# Reshaping a nanobody against ketohydroxyglutarate aldolase

The starting design was a nanobody (VHH) modelled against the strands and adjoining loops of ketohydroxyglutarate aldolase from Actinomycetes. The target sequence may represent a single domain.

Target: MNNPSPGAEPVGVILSVDPDRFSDVVEALRRTGLTVTGEQPVLGTLAGTIAEDRIPELSRVDGVESVDRERTYRLPPPDSPVE

Starting nanobody: QVQLQESGGGLVQAGGSLRLSCAASGSINSNNPVGWYRQAPGKEREFVAGIIRYGILRYADSVKGRFTISRDNAKNTVYLQMNSLKPEDTAVYYCAVVSVVPVEYDENNLKLIIYWGQGTQVTVSS

Folding the sequences together gives this model.
């Protein structure tokens, strides 16, 4: 019974979504469990928090172009995003 | 504060090419989303092309295959190469940058700030 420390604390994510469908996609993301902390419809960008184990569900929402996890506030290395 | 300065617009014949530049000053890095929007007279400003986090490229369907967005990190500059221009591409083109900053005392809570350039006119004649 010890080690039930799931990542219960939400983690920060940055999302890119289709700007033509921004409001609808953001609504769908909220229903998936995203807490929106910032919206920038320009360039289809938003910031939010979600339980770590729910991050893959965000990628499946129609209109989501990318989901980037912000584990720590540090600039990533300049290596290419070969994904 | 981030300041953006567009250049490279002008008058060009249909089928021609132009290269737009957007020089950024201030605090941006290679992970800040950057892009181009355009606004034709009587129309809403619309997305053209963007480089989002980690270098992912996005294009509006109307420009795919004709326009190429790129950036030069050493010069802190974003480019839009526009080929096979059509009269429908006539608009004022605006550079945009989204800056991502953490909210004080909450590293998981991020603030998004948008910066716009002043715009550069592109006119494509038939």
């Amino acid at each position: 019974m010890n080690n039930p420390s799931p990542g219960a604390e939400p983690v920060g994510v940055i999302l890119s979504v289709d700007p033509d469908r921004f409001s609808d996609v953001v609504e769908a993301l909220r229903r998936t469990g995203l807490t929106v902390t910032g919206e920038q419809p320009v360039l289809g960008t938003l910031a939010g928090t979600i339980a770590e184990d729910r991050i893959p569900e965000l990628s499946r929402v129609d209109g989501v172009e990318s989901v980037d996890r912000e584990r720590t506030y540090r600039l990533p290395p300049p290596d290419s995003p070969v994904e | 504060q981030v300041q953006l300065q567009e250049s490279g617009g002008g008058l060009v014949q249909a089928g021609g090419s132009l290269r737009l530049s957007c020089a950024a000053s201030g605090s941006i890095n290679s992970n800040n989303p950057v892009g181009w929007y355009r606004q034709a007279p009587g129309k809403e400003r619309e997305f053209v092309a963007g480089i989002i986090r980690y270098g992912i490229l996005r294009y509006a369907d109307s420009v795919k295959g004709r326009f190429t967005i790129s950036r030069d990190n050493a010069k802190n500059t974003v480019y839009l190469q526009m080929n096979s221009l059509k009269p429908e591409d006539t608009a004022v083109y605006y550079c945009a940058v989204v800056s991502v900053v953490p909210v004080e005392y909450d590293e998981n809570n991020l603030k998004l700030i948008i910066y716009w350039g002043q715009g550069t006119q592109v006119t494509v004649s038939s």

Numbering is sequential along each chain, with no antibody scheme. The binder's P33, Y37, V98, I114 and W116 gathered around the target's hydrophobic V42 and L43. From CDR3, V100 and L110 covered target I14, while R53 in CDR2 formed a salt bridge with target E70.

All structures and binding outcomes here came from computation, not experiment. Each round started from the baseline, the best design up to that point.

## 1. Position 35

G to R at position 35, in CDR1, reduced predicted binding. The glycine had only grazed target L43, and the arginine variant could not be placed reliably. There was probably too little room for a long side chain, and glycine stayed.

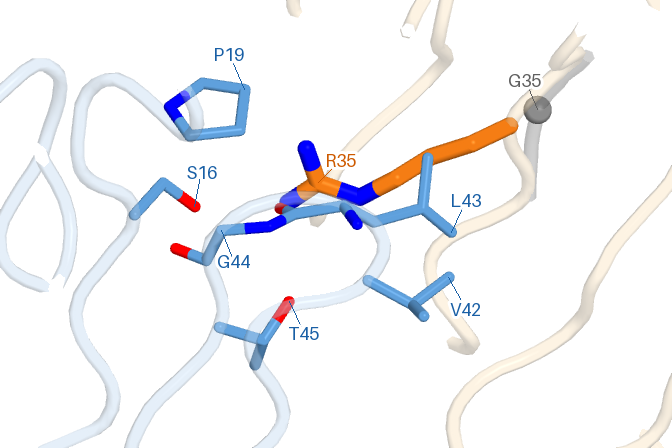
G to R at position 35, overlaid on the earlier pose, with the old residue gray, the new one orange and target residues, including V42 and L43, blue. These views use one predicted model apiece and draw its polar contacts as dashes; the text counts only contacts that most of the models share.

## 2. Positions 102 and 113

P to V at position 102 and I to Y at position 113, both in CDR3, left predicted binding about unchanged. In a shifted pose, residue 102 moved from target Y73 to R74, and Y113 reached target P78. New backbone hydrogen bonds elsewhere may have been offset by lost packing against target S16, T37 and V42. Neither replacement was kept.

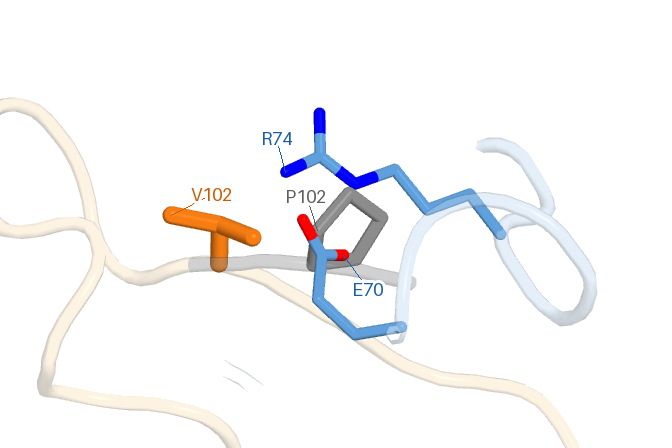
P to V at position 102 near target E70 and R74, with the old binder overlaid on the new pose.

## 3. Position 96

A to W at position 96 was disfavored by the calculation and dropped. The alanine, at the base of CDR3, had lightly touched target V42 and L43. Tryptophan gave no dependable pose, suggesting that its ring crowded that loop.

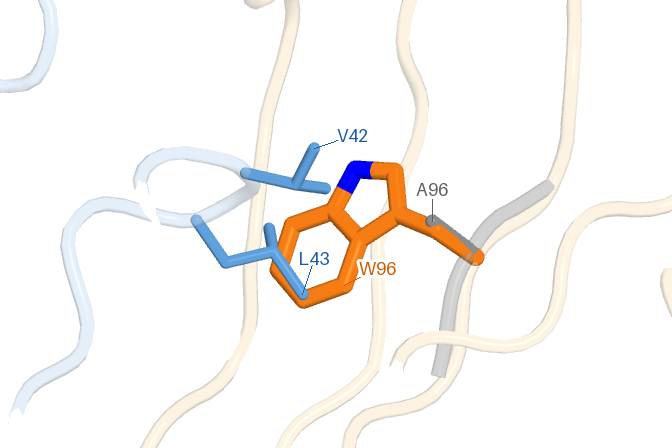
A to W at position 96, overlaid on the earlier pose beside target V42 and L43.

## 4. Position 114

I to S at position 114, in CDR3, improved predicted binding and set a new baseline. Isoleucine had rested against target Q40 and V42, whereas serine kept only V42. Binder V98 also gained V42, and binder R53 gained target D68. The smaller side chain may have let its neighbors settle closer.

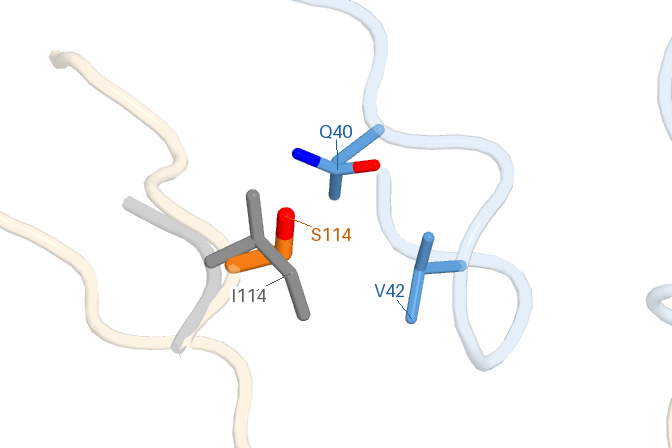
I to S at position 114 beside target Q40 and V42, with the old binder overlaid on the new pose.

## 5. Positions 35 and 101

G to E at position 35, with V to L at position 101, made a much poorer predicted binder, and both were discarded. The original residues had only brushed target L43 and L75, respectively, and the variant had no reliable pose. Crowding at position 35 would fit round 1, although this round could not separate the replacements.

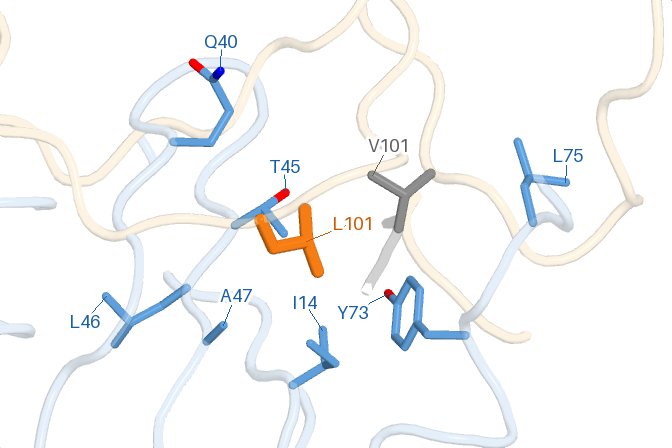
V to L at position 101, overlaid on the earlier pose, with target residues including I14, Y73 and L75.

## 6. Position 102

With P to G at position 102, the design was less likely to bind, by the model, so proline stayed. Both residues merely skimmed target R74, leaving the loss unexplained by contacts. Since valine was tolerated within round 2's pair, glycine's flexibility was a plausible cause.

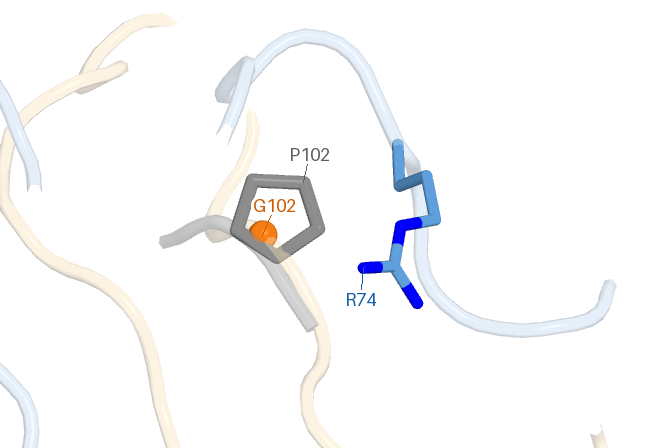
P to G at position 102 beside target R74.

## 7. Position 114

S to E at position 114 sharply reduced predicted binding and was not kept. Serine had sat against target V42, but the glutamate variant found no convincing placement. Serine outperforming both isoleucine and glutamate suggested a preference for small size, with charge especially costly beside a hydrophobic residue.

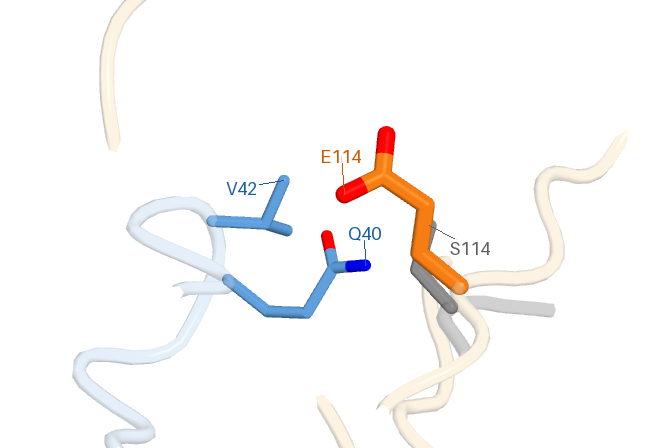
S to E at position 114 with target Q40 and V42.

## 8. Position 29

N to D at position 29, in CDR1, was strongly disfavored by the calculation and discarded. Neither residue made a steady target contact, yet binder I52, R58 and S114 lost their packing against target S16, E65 and V42, respectively. The added charge may have been repelled by this acidic target, though no direct contact showed it.

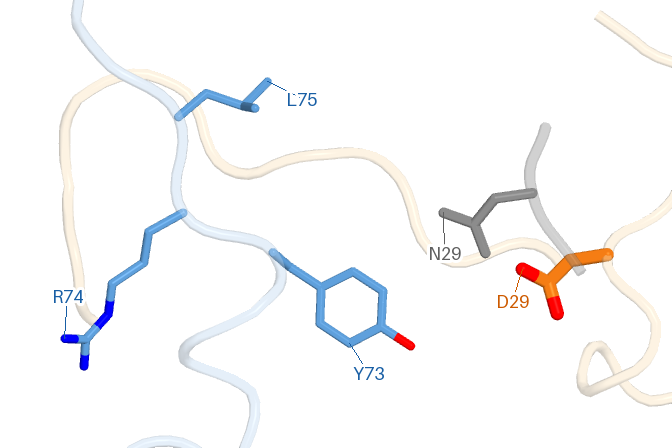
N to D at position 29 with target Y73, R74 and L75.

## 9. Positions 29 and 52

N to Y at position 29 and I to L at position 52 gave a better predicted binder, and both entered the baseline. Tyrosine added a glancing contact with target P76. In CDR2, leucine kept target E65 and traded S16 for P19 and L43, nonpolar partners that suit it. That offered a plausible explanation, but neither replacement was tested alone.

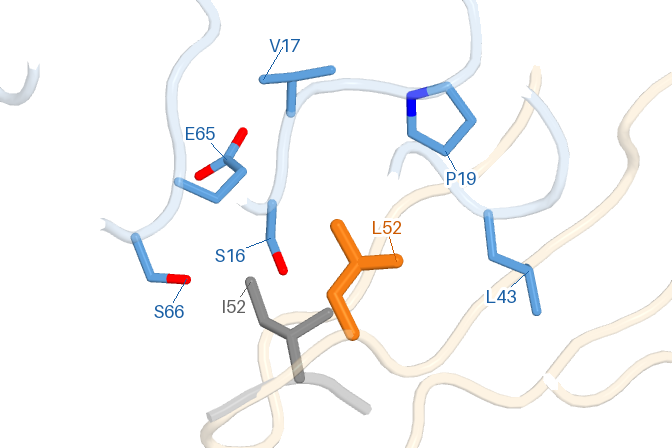
I to L at position 52 among target residues including S16, P19, L43 and E65.

## 10. Position 56

I to N at position 56, in CDR2, reduced predicted binding, so isoleucine remained. Asparagine preserved the contact with target E65 and added a hydrogen bond to its backbone. Elsewhere, binder R53 swapped packing from target D68 to I14, and binder V100 lost target Y73. The new bond may not have repaid the cost of stripping water from an amide.

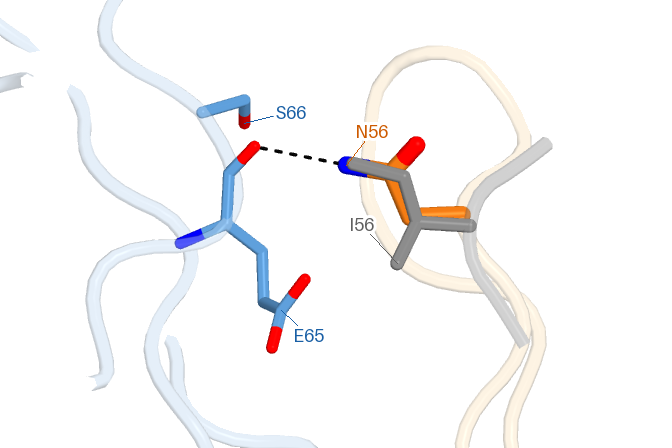
I to N at position 56 beside target E65 and S66.

## 11. Positions 98 and 107

V to W at position 98, with E to A at position 107, made binding far less likely by the model. Neither CDR3 replacement was kept. Valine had nestled among target Q40, V42, L43 and T45, while glutamate scarcely reached target E70. No trustworthy pose emerged, and overfilling the valine's site seemed the likelier cause, though it was not isolated.

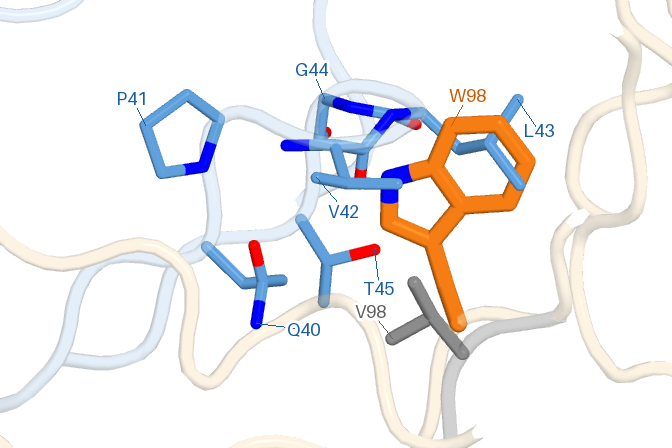
V to W at position 98, overlaid on the earlier pose against target Q40 through T45.

## 12. Position 33

P to I at position 33, in CDR1, greatly reduced predicted binding and was rejected. Proline had lain against target L43, whereas isoleucine met T45 in a shifted pose. Binder R53 gained a salt bridge to target E70, but binder F47 and L52 lost target P19 and E65, respectively. The compact, rigid proline probably helped align this face.

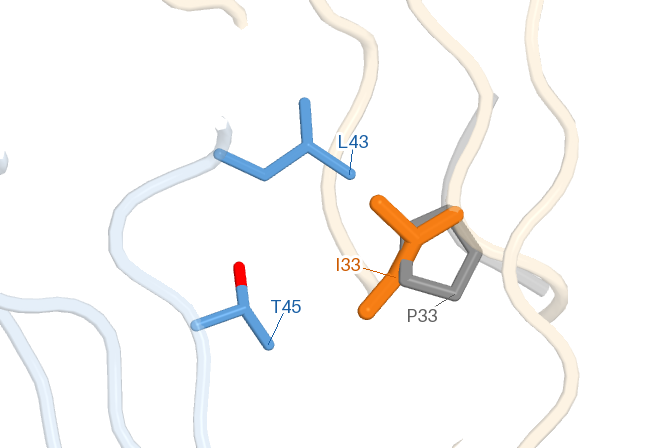
P to I at position 33 near target L43 and T45, with the old binder overlaid on the new pose.

## 13. Positions 56 and 115

I to W at position 56 and Y to I at position 115 were together disfavored by the calculation, and the baseline held. Tryptophan still met target E65, and residue 115 remained peripheral. The pose moved, however, and framework Y37 lost target V42 and L43, including its hydrogen bond to the L43 backbone. That loss probably outweighed gains such as a salt bridge from binder R58 to target D20.

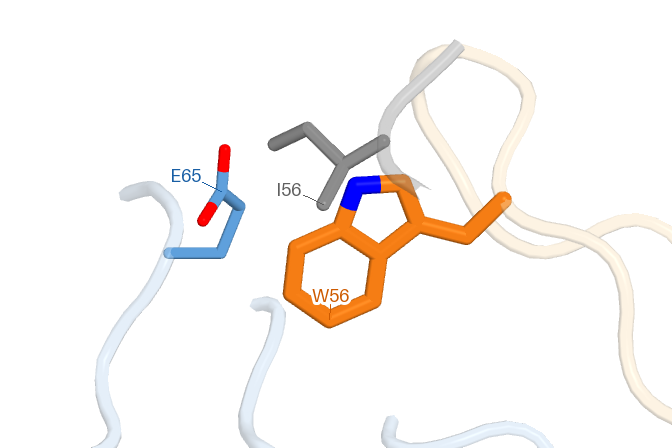
I to W at position 56 beside target E65.

## 14. Position 52

L to F at position 52 produced a poorer predicted binder, so leucine stayed. Phenylalanine retained target P19, L43 and E65 and added S16. The contacts did not explain the decline, though a flat ring may have fitted less comfortably.

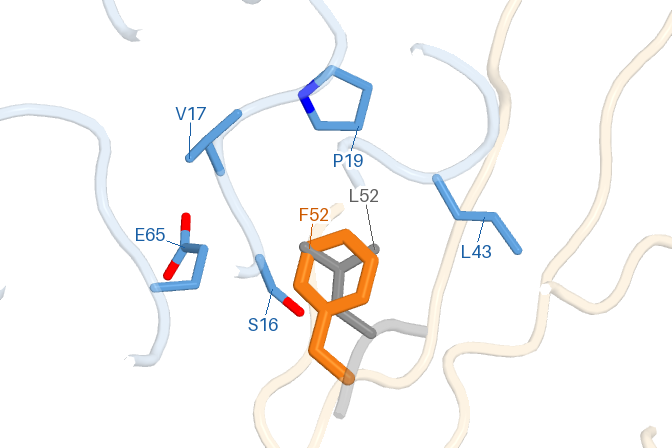
L to F at position 52 with target S16, V17, P19, L43 and E65.

## 15. Position 101

After V to L at position 101 alone, predicted binding was essentially unchanged, and valine was retained. Valine had just reached target P76, and leucine had no consistent partner. Although the baseline had since changed, this pointed to glutamate at position 35 as the problem in round 5.

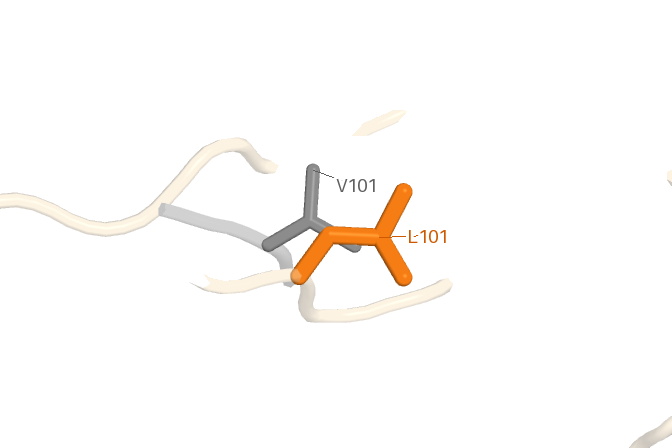
V to L at position 101, with the old binder overlaid on the new pose and no target residue close enough to draw.

## 16. Position 105

Y to P at position 105 reduced predicted binding and was dropped. Neither residue held a target contact, so the effect was presumably indirect, perhaps from proline restricting the CDR3 backbone.

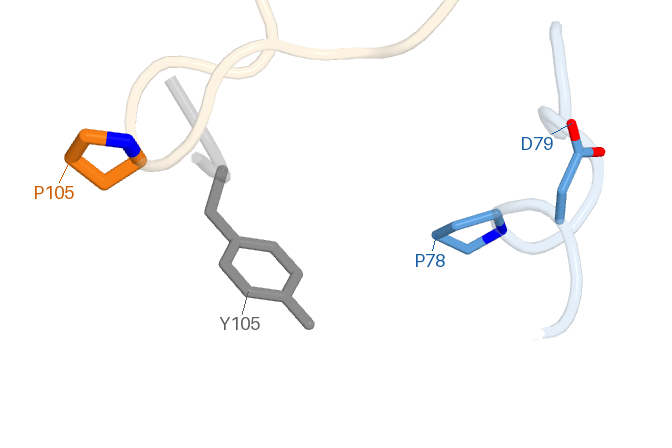
Y to P at position 105 with target P78 and D79.

## 17. Position 110

L to Y at position 110, in CDR3, was favored by the calculation and joined the baseline. Leucine had leaned on target I14 and E70. Tyrosine kept I14, added target A47 and R71, and hydrogen-bonded to the backbone of R69 and E70. The pose shifted, bringing binder P102 against target R71 and Y73, while binder R53 and V100 left Y73. A ring with a polar tip appeared well suited to this boundary between hydrophobic strands and exposed backbone.

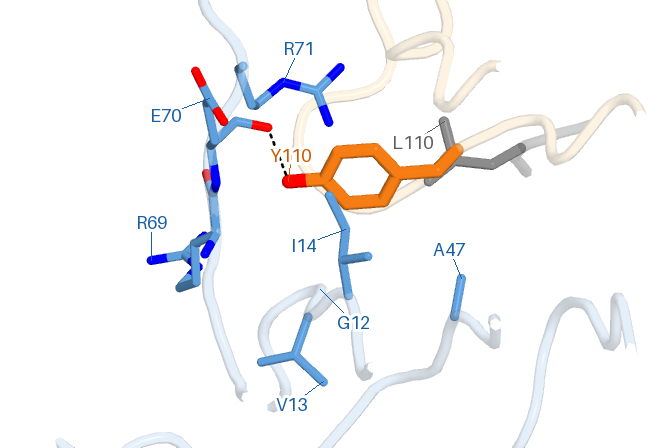
L to Y at position 110 among target residues including I14, A47 and R69 through R71.

## 18. Position 111

K to I at position 111 made no appreciable difference to predicted binding, and lysine stayed. Neither side chain engaged the target steadily, consistent with a CDR3 position facing away from it.

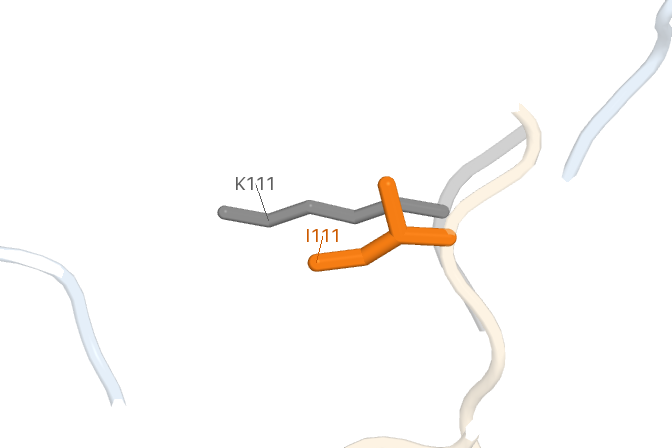
K to I at position 111, with no target residue near enough to draw.

## 19. Position 52

L to R at position 52 left the design less likely to bind, by the model, and was not adopted. Arginine kept target P19 and L43, formed a salt bridge with E65 and hydrogen-bonded to the backbone of V17 and L43. But the binder shifted, pulling its Y37 off target L43 and its F47 off target P19. The polar gains apparently failed to compensate for those framework contacts.

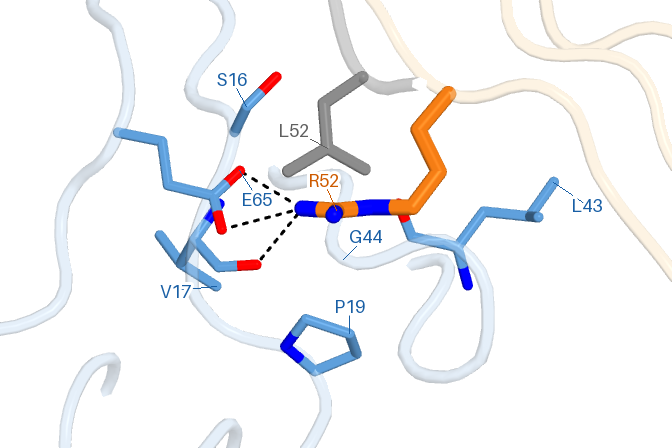
L to R at position 52 among target residues including V17, P19, L43 and E65.

## The final design and what the predictions favor

The best design came from round 17 and was a far better predicted binder than the start, with a confidently modelled interface. It carried N to Y at position 29, I to L at position 52, L to Y at position 110 and I to S at position 114.

Final nanobody: QVQLQESGGGLVQAGGSLRLSCAASGSIYSNNPVGWYRQAPGKEREFVAGILRYGILRYADSVKGRFTISRDNAKNTVYLQMNSLKPEDTAVYYCAVVSVVPVEYDENNYKLISYWGQGTQVTVSS

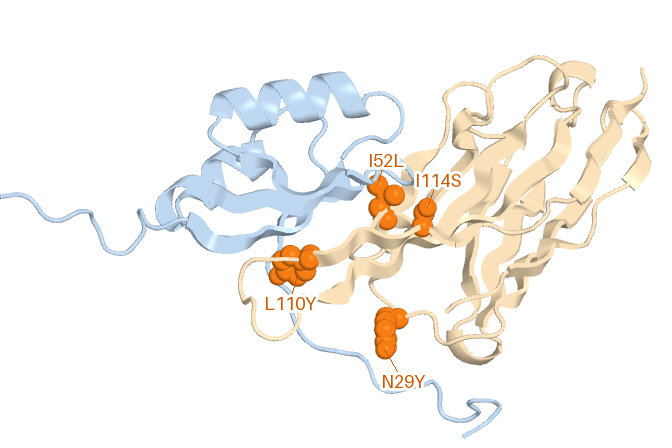
The final complex, with the target pale blue, the binder pale orange and side chains that differ from the start as orange spheres.

The predictions favored a close, largely hydrophobic fit around target V42 and L43. The binder supplied it with compact P33 and V98, aromatic Y37, F47 and W116, and small residues at positions 35, 96 and 114. At position 52, leucine spanned target P19 and L43 and fared better than phenylalanine or arginine.

Across the strands, the calculation favored tyrosine at position 110, covering target I14 and A47 while bonding to nearby backbone. In the final model, CDR3 also formed backbone hydrogen bonds with target R71, and binder L112 lay against target Q40 and T45. The binder's positively charged R53 paired with target D68 and E70, and its R58 with target D18 and E65, although neither arginine was varied.

The predictions argued against bulk near the target's V42 and L43, acidic residues at binder positions 29, 35 and 114, and changes likely to alter loop shape at positions 33, 102 and 105. Extra hydrogen bonds or salt bridges brought no predicted benefit when Y37 or F47 lost its hold.